# Fitting a helical minibinder to an exonuclease domain

The starting design is a 64-residue helical minibinder that lays its first, third and fourth helices against its target, an exonuclease domain-containing protein. All structures and outcomes here are computed predictions, and none comes from an experiment.

Target sequence: MQNYFLVVDTETSGLPKNWSAPYSSEKNWPYIVQIAWIIYDSSHQEIKRENHYIKNTGFTIDKAALKIHKITPEYLAVHGEDKEKVMLQFAADIEMYNPLVIGHFIELDYHMVNVELYRIGKENTFKNLVFFCTMKASAPYITNTVISHLKLDKFYTILFNEVPENMHSALSDALNTAKIFFHLLKTGAISLNTVYTQEHTFTLEKKEEKFSFKRILQELFNGR

Starting design: MTDEEMREELKEILEFGSDYISKEQREEIEKKIEKVNKDNLDEVLDVFIEAFGERNFMYIVFKA

Computed backbone of the complex, before any changes:
Amino acid sequence: MQNYFLVVDTETSGLPKNWSAPYSSEKNWPYIVQIAWIIYDSSHQEIKRENHYIKNTGFTIDKAALKIHKITPEYLAVHGEDKEKVMLQFAADIEMYNPLVIGHFIELDYHMVNVELYRIGKENTFKNLVFFCTMKASAPYITNTVISHLKLDKFYTILFNEVPENMHSALSDALNTAKIFFHLLKTGAISLNTVYTQEHTFTLEKKEEKFSFKRILQELFNGR
Amino acid sequence: MTDEEMREELKEILEFGSDYISKEQREEIEKKIEKVNKDNLDEVLDVFIEAFGERNFMYIVFKA
């Protein structure tokens, strides 16, 4: 039995140059510009939702990232909250609920949350949790050649036959990820056992997963 | 997925990621894309992964 679930999504200023770099590598890691998390109980009912924009402290937002999420420096100046306040609130919820953590390509969110916690001097808060990636869970659903991406919106559309709203907003993406996750549990496409046994490169010493990612890409492009 | 569909998907990925690689890497990938087919896809994916890094390539394909 799983007591609590937390679905998280982040929008960022860009991508890290080296995903294996220490979080102290100040030019390697981008910044969270928006974070959302939603907590569900053992009955899969939403009990809390959080959505926060984070003040720009002088960092640049990559053009590619801006095209995706459209969160401008001007928007962050008006609506952004203090990073320490937001990240401490996140850490407090992790500590209170000790949840299973879910995301679509959770590896990015894992690192981005941890680097921001590092920056405020709060280490190890996000370390000893179980994680699940809905992107990795999408591989069996490639059933025709017109579906070329396992992006969140495509996976959602395959499962529910409808277009998700407000893509690339952290809150909307977290809500849609949660809907996918609980649907997969409800239909038996995944079980809690398969959830607990999903492997992640960020919880292993840096030694592989290269074959695993390439196999997923090959299945996608070959049309399985 | 036809060779043409495969080529178009790879071009979109390259366009998104072009800010993260050198001009020389982009040109090399463009040449590989033009010849892509089911038999050489692994080689083309390896060139992408070498240029972008595995995780950045996975992000571009699956999250962006």

The fourth helix supplies much of the interface. There, binder Lys63 forms salt bridges with target Asp9 and Asp109, and binder Arg55 pairs with target Glu107. The first helix reaches target Asp62, while the third lies along the target stretch from Lys214 to Phe221. Each step makes substitutions in the reference, the best binder design so far.

## The fourth helix and its neighbours

Q: In step 1, is predicted binding better after Phe16Tyr + Asp19Glu + Phe62Tyr, or not?

A: Better, yes, and by a large margin. Binder Tyr62 keeps the old ring's contacts with target Met135 and Leu150, trades Leu217 and Leu220 for Ile147 and His149, and hydrogen bonds to target Ser148. The longer binder Glu19 bonds to the backbone of target Lys63 and Ala64, which aspartate only grazes, while position 16 stays peripheral.

The new bonds probably help, but the pose also shifts, and no substitution can take sole credit. All three carry forward into the new reference.

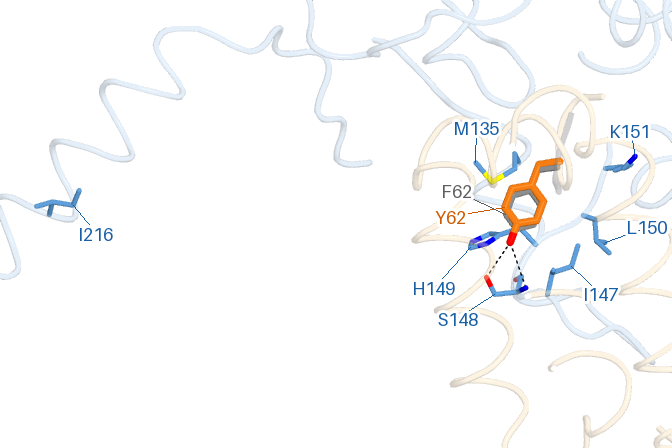
Phe62Tyr among target Met135, Ile147, Ser148, His149 and Leu150, with the old side chain gray, the new one orange and target residues blue. The close-ups each come from a single predicted structure, whose polar contacts are dashed; the text follows the consensus of the predictions, so the two can differ.

Q: In step 2, does Asn56Trp + Tyr62Phe give better predicted affinity than the reference has?

A: No, far poorer. The variant cannot be placed reliably, so its contacts are unknown. In the reference, binder Asn56 hydrogen bonds to target Trp19 beside Leu15. Tryptophan may be too bulky there, and phenylalanine at 62 has no hydroxyl to offer target Ser148.

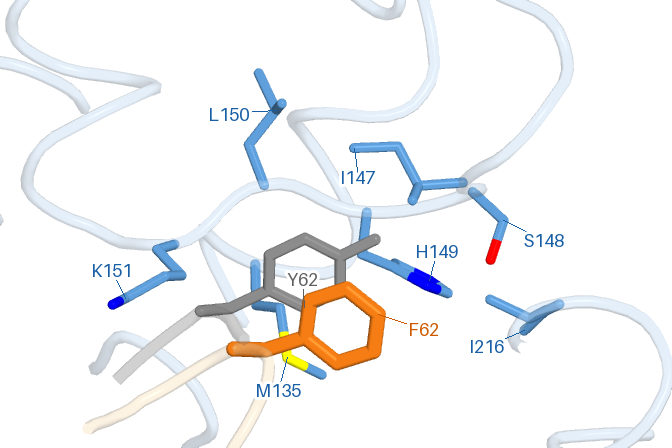
Tyr62Phe beside target Met135 and the loop from Ile147 to Lys151.

Q: In step 3, what consequence does Lys11Glu + Arg55Pro + Met58Glu have for binding?

A: Predicted binding becomes weaker. Binder Pro55 still touches target Trp19 but loses the salt bridge to Glu107, and binder Glu58 brings a negative charge near that same acid. Replacing attraction with repulsion is a likely cost. Binder position 11 makes no lasting contact in either form.

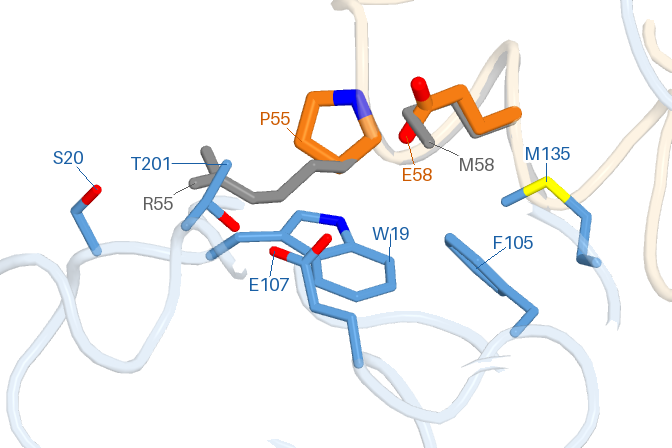
Arg55Pro + Met58Glu near target Trp19, Phe105 and Glu107.

## The target loops around Val146 and Leu15

Q: For step 4, the claim is that the Glu9Tyr + Ala64Ser variant and the reference bind about equally. True or false?

A: False; the variant is predicted to bind far worse. Binder Glu9 hydrogen bonds to target Thr145 and the backbone of Val146, whereas tyrosine simply rests against Val146 and Ile147. Binder Ser64 preserves the backbone bond to target Lys151, so suspicion falls mainly on position 9.

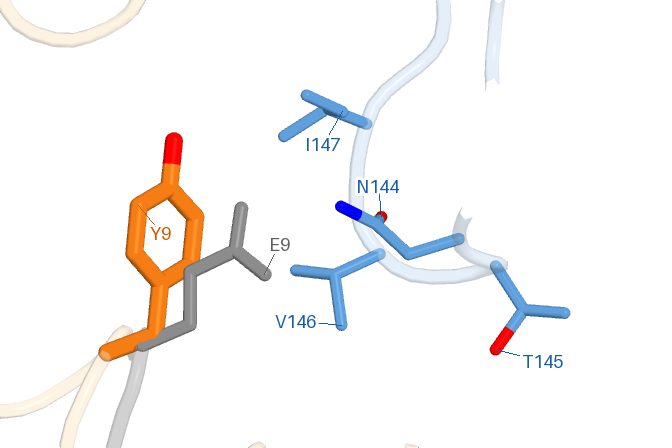
Glu9Tyr beside target Asn144, Thr145, Val146 and Ile147.

Q: In step 5, is binding better after Tyr20Val + Leu41Phe + Asn56Trp, or not?

A: It is not; the prediction is far worse. No dependable arrangement emerges to explain it. Valine cannot supply binder Tyr20's hydrogen bond to target Asp62, and larger side chains replace binder Leu41 at target Val146 and binder Asn56 at target Leu15. Both Trp56 variants fail to settle, which hints at crowding.

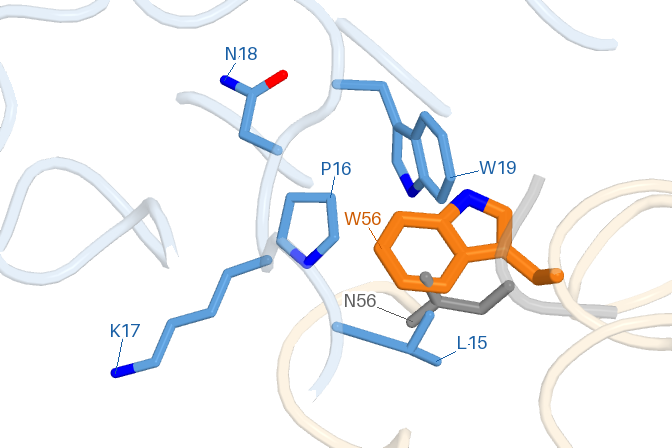
Asn56Trp beside the target loop from Leu15 to Trp19.

Q: In step 6, does Glu9Phe + Leu10Arg improve on the reference's affinity?

A: No, the modelled affinity is poorer. Binder Phe9 touches target Val146 and Ile147 without glutamate's hydrogen bonds, and binder Arg10 gives up leucine's contact with Val146. A new salt bridge from binder Glu12 to target Lys151 apparently cannot make up the difference.

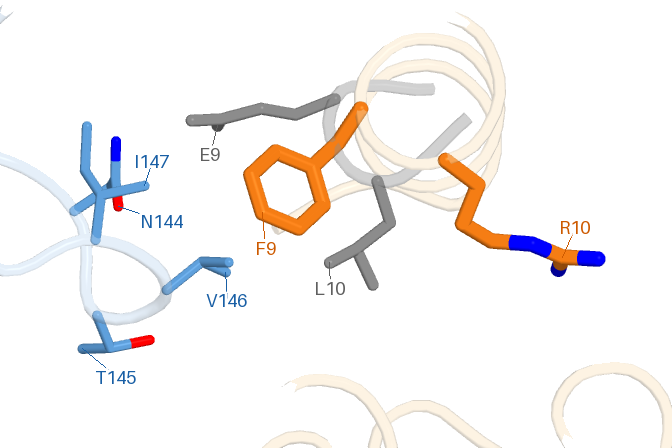
Glu9Phe + Leu10Arg near target Thr145, Val146 and Ile147.

Q: In step 7, what does Glu9Pro + Glu19Lys do to binding?

A: Computed binding becomes much weaker. Binder Lys19 turns a like-charge encounter with target Asp62 into a salt bridge, but loses the backbone bonds to target Lys63 and Ala64. In a shifted pose, binder Pro9 meets target Phe221 instead of Thr145 and Val146, and it may also distort the first helix. An attractive charge pair does not guarantee a net gain.

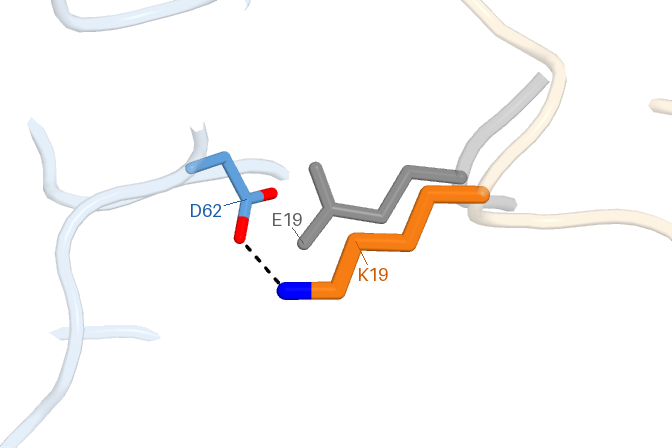
Glu19Lys beside target Asp62, with the old binder laid onto the new pose.

## The surface around target Phe105

Q: Step 8 brings the claim that Tyr59Ile + Ile60Tyr leaves binding about equal to the reference's. True or false?

A: False; predicted binding is far worse. In the reference, binder Tyr59 covers target Leu15, Phe105 and Leu108, while binder Ile60 only brushes target Lys151. The swapped pair yields no trustworthy placement, so contacts cannot explain the loss.

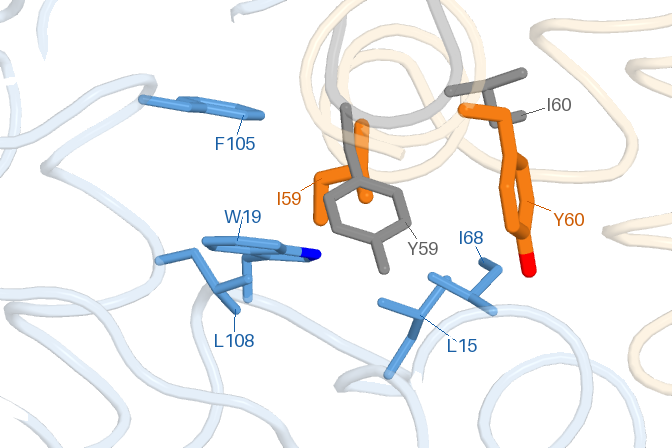
Tyr59Ile + Ile60Tyr near target Leu15, Trp19, Ile68, Phe105 and Leu108.

Q: In step 9, is binding better after Met58Glu + Tyr62Phe, or not?

A: No, it is expected to be far worse. Binder Glu58 stays against target Phe105 but again sits near the acidic Glu107. Binder Phe62 keeps target Met135 but leaves the Ser148 loop for Phe213 and Leu217. Charge repulsion and lost hydrogen bonds could both contribute.

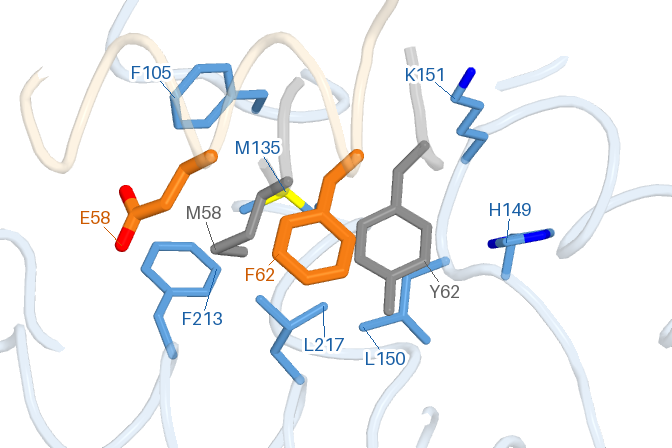
Met58Glu + Tyr62Phe with target Phe105, Met135, Phe213 and Leu217.

## The binder's amino terminus and first helix

Q: In step 10, does Met1Tyr + Asn56Ala give better affinity than the reference has?

A: No, much poorer predicted affinity. Binder Met1 lies against target Asn144, Thr145 and Val146, whereas tyrosine makes only glancing contacts. Binder Ala56 loses the hydrogen bond to target Trp19 and scarcely reaches Leu15. Two separate patches seem to loosen together.

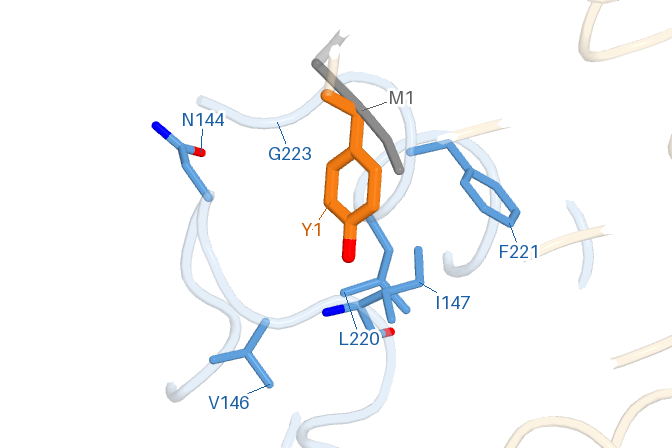
Met1Tyr near target Asn144, Val146, Leu220 and Phe221, with the old binder laid onto the new pose.

Q: In step 11, what consequence does Glu5Asp + Glu9His have?

A: Modelled binding becomes far weaker. Binder position 5 loses only a faint contact with target Asn144, but binder His9 gives up the bonds to target Thr145 and Val146 and hardly meets that loop. This again suggests that glutamate's reach and hydrogen-bond acceptors suit the site.

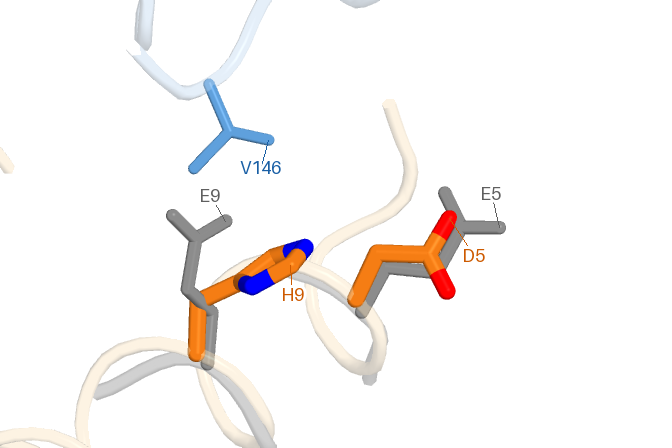
Glu5Asp + Glu9His with target Val146, the old binder overlaid on the new pose.

Q: For step 12, suppose the Glu19Trp + Asn56Met variant binds about as well as the reference. True or false?

A: False; it is predicted to bind worse. The binder's new tryptophan still contacts target Lys63 and Ala64, and its methionine still contacts target Leu15, but both positions lose their hydrogen bonds. Filling the space appears to be only part of their job.

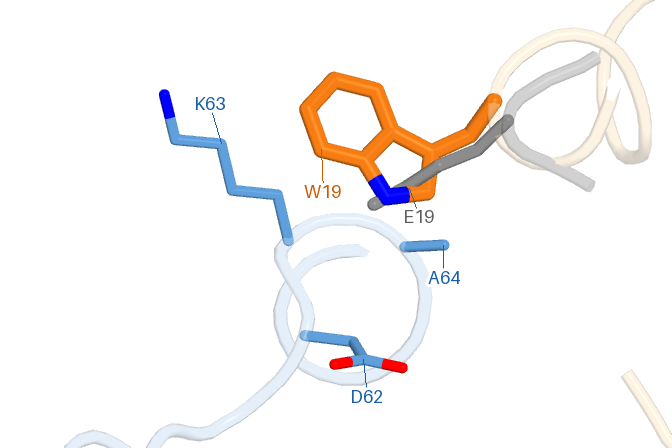
Glu19Trp beside target Asp62, Lys63 and Ala64.

## The binder's carboxyl end and flanking contacts

Q: In step 13, is binding better after Glu19Gln + Leu45Tyr + Tyr62Gln, or not?

A: No, computed binding is far worse. Binder Gln19 keeps a backbone bond only to target Ala64, while binder Tyr45 gains bonds to the backbone of target Val146 and Ile147. Binder Gln62 bonds to target His104 and Leu150 in place of Ser148.

Next door, binder Lys63 gains a salt bridge to target Glu11 but loses its hold on target Asp9, His104 and Phe105. Disturbing this lysine may outweigh the new bonds.

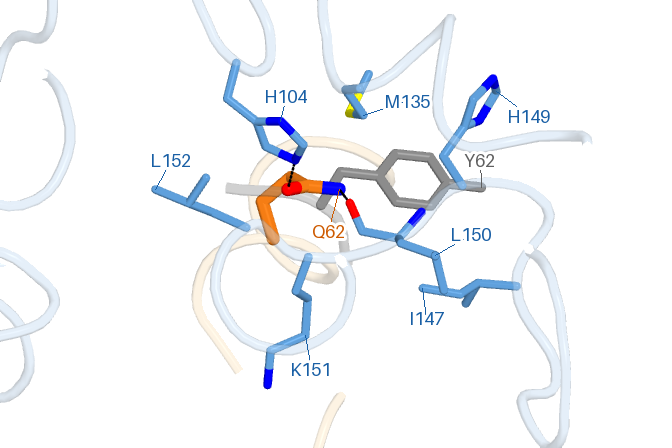
Tyr62Gln among target His104, Met135, His149 and Leu150.

Q: In step 14, does Met1Trp + Leu41Tyr + Ile60His raise affinity above the reference's?

A: No, predicted affinity is far poorer. Binder Trp1 trades target Thr145 for Ile147, binder Tyr41 adds a bond to Thr145, and binder His60 reaches target Leu15. Meanwhile, binder Tyr20 loses Leu15 and the binder's terminal backbone releases target Lys151. These mixed changes do not clearly explain so large a drop.

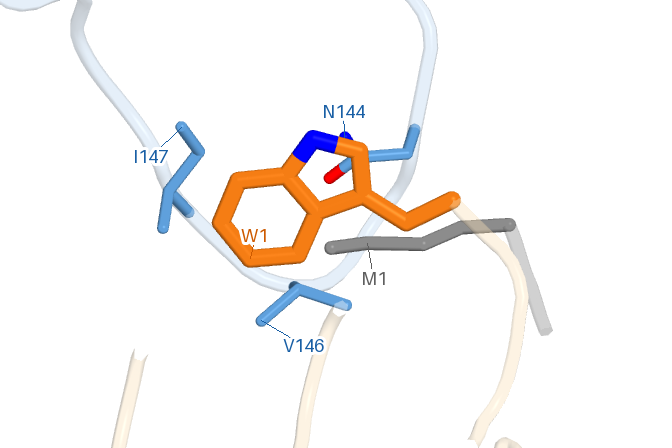
Met1Trp near target Asn144, Val146 and Ile147, with the old binder laid onto the new pose.

Q: In step 15, how does Tyr16Phe + Arg55Met + Tyr62Phe affect binding?

A: It becomes weaker in the prediction. Nonpolar contact holds up: binder Phe16 reaches target Ile68, binder Met55 adds target Phe105, and binder Phe62 keeps tyrosine's neighbours. The likely costs are polar, since the salt bridge to target Glu107, the bonds to target Ser148 and binder Lys63's bond to target His104 all disappear.

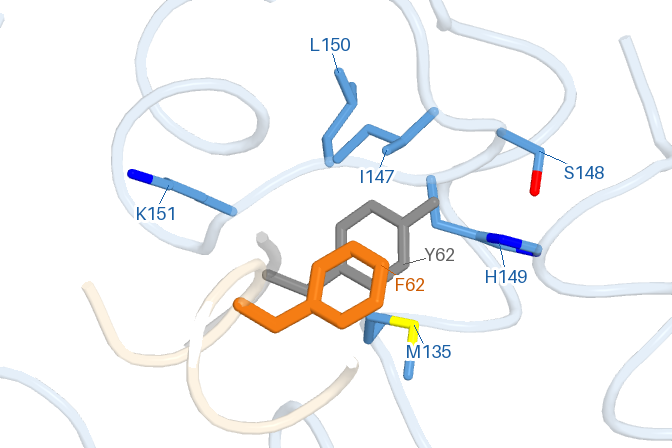
Tyr62Phe with target Met135, Ile147, Ser148, His149 and Leu150.

Q: For step 16, the claim is that Val61Asp + Ala64Trp binds about as well as the reference. True or false?

A: False; modelled binding is worse. Binder Trp64 exchanges the backbone bond to target Lys151 for contact with target Leu15, Ala64, Ala65 and Ile68. Binder Asp61 puts a charge against nonpolar target Ile147, and binder Tyr62 loses target Leu150 and its bond to the Ser148 backbone. The looser hold on that loop may outweigh the added surface.

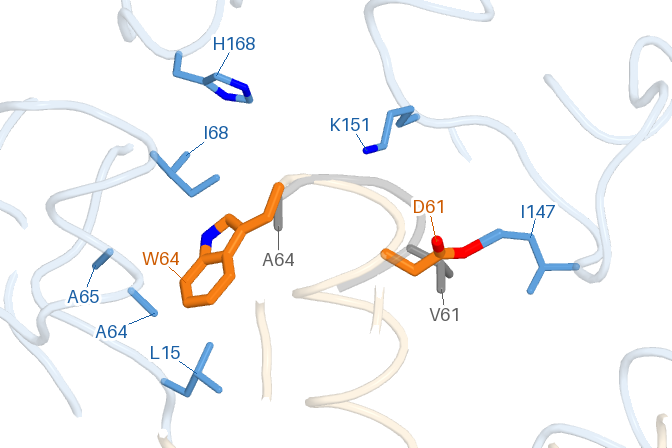
Val61Asp + Ala64Trp near target Leu15, Ala64, Ile68, Ile147 and Lys151.

Q: In step 17, is predicted binding better after Tyr59Val + Ala64Glu, or not?

A: Better, yes. Binder Val59 keeps target Leu15, Phe105 and Leu108 and adds Trp19, suggesting that a compact side chain fits this hydrophobic patch. Binder Glu64 touches target Ile68, and its backbone bonds to target His168 rather than Lys151.

Binder Arg55 and Asn56 also gain bonds to target Thr201 and Pro16, respectively, though these appear in some weaker variants too. Neither substitution is tested alone, and both carry forward into the new reference.

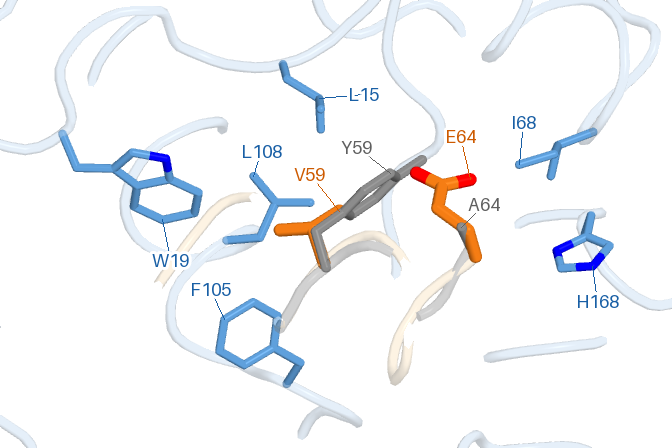
Tyr59Val + Ala64Glu among target Leu15, Trp19, Ile68, Phe105, Leu108 and His168.

Q: In step 18, does Tyr20Trp + Val59Met + Val61Tyr give better affinity than this reference has?

A: No, far poorer predicted affinity. Binder Trp20 retains the bond to target Asp62 and adds Gly14 and Ala65, binder Met59 keeps valine's partners, and binder Tyr61 adds target Thr145 and Lys151. Yet binder Tyr62 loses its bonds to target Ser148, perhaps because the larger side chains alter how the helix sits.

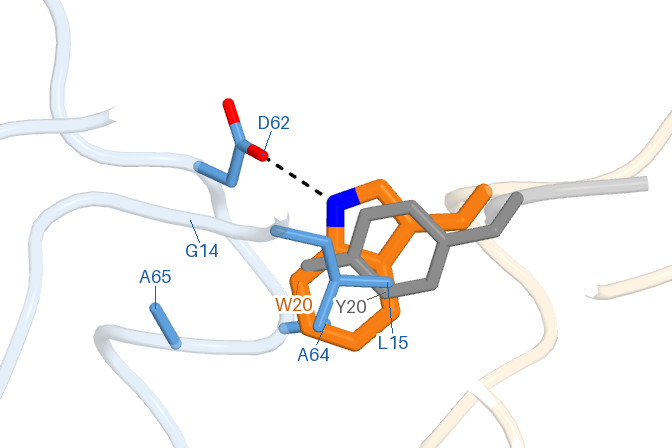
Tyr20Trp beside target Gly14, Leu15, Asp62, Ala64 and Ala65.

## The interface as a whole

The best design comes from step 17 and is predicted to bind far better than the start, with a confidently modelled interface. It carries Phe16Tyr + Asp19Glu + Tyr59Val + Phe62Tyr + Ala64Glu.

Final design: MTDEEMREELKEILEYGSEYISKEQREEIEKKIEKVNKDNLDEVLDVFIEAFGERNFMVIVYKE

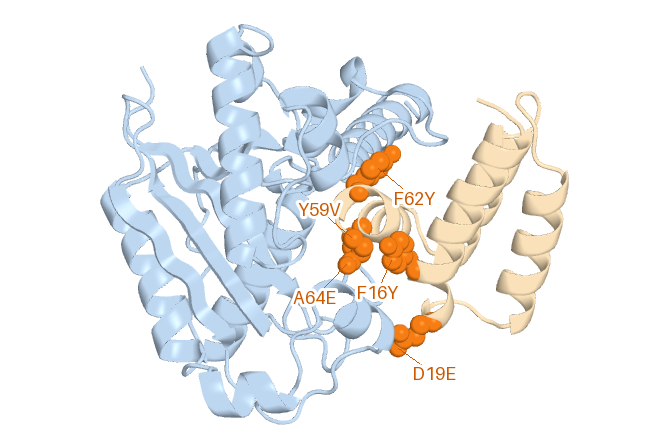
The final complex, with the target pale blue, the binder pale orange and side chains that differ from the start as orange spheres.

Because the substitutions come in groups, preferences at single positions remain inferences. On the binder's fourth helix, the predictions favor Tyr62, whose ring meets target Met135 while its hydroxyl can reach Ser148. They favor positive charges at binder 55 and 63, facing target Glu107 and the Asp9 and Asp109 pair, and a small polar Asn56 beside target Trp19. Nonpolar side chains suit binder 58, 59 and 61, with Val59 doing well alongside Glu64.

Elsewhere on the binder, the predictions favor Glu9 bonding to the target's Thr145 and Val146, supported by nonpolar binder Met1, Leu10 and Leu41. Binder Glu19 and Tyr20 supply hydrogen bonds to the target stretch from Asp62 to Ala64.

The predictions disfavor an acid at binder 58, bulk at 56 and proline at 9 or 55. Above all, they disfavor added contact that comes at the expense of these hydrogen bonds and salt bridges.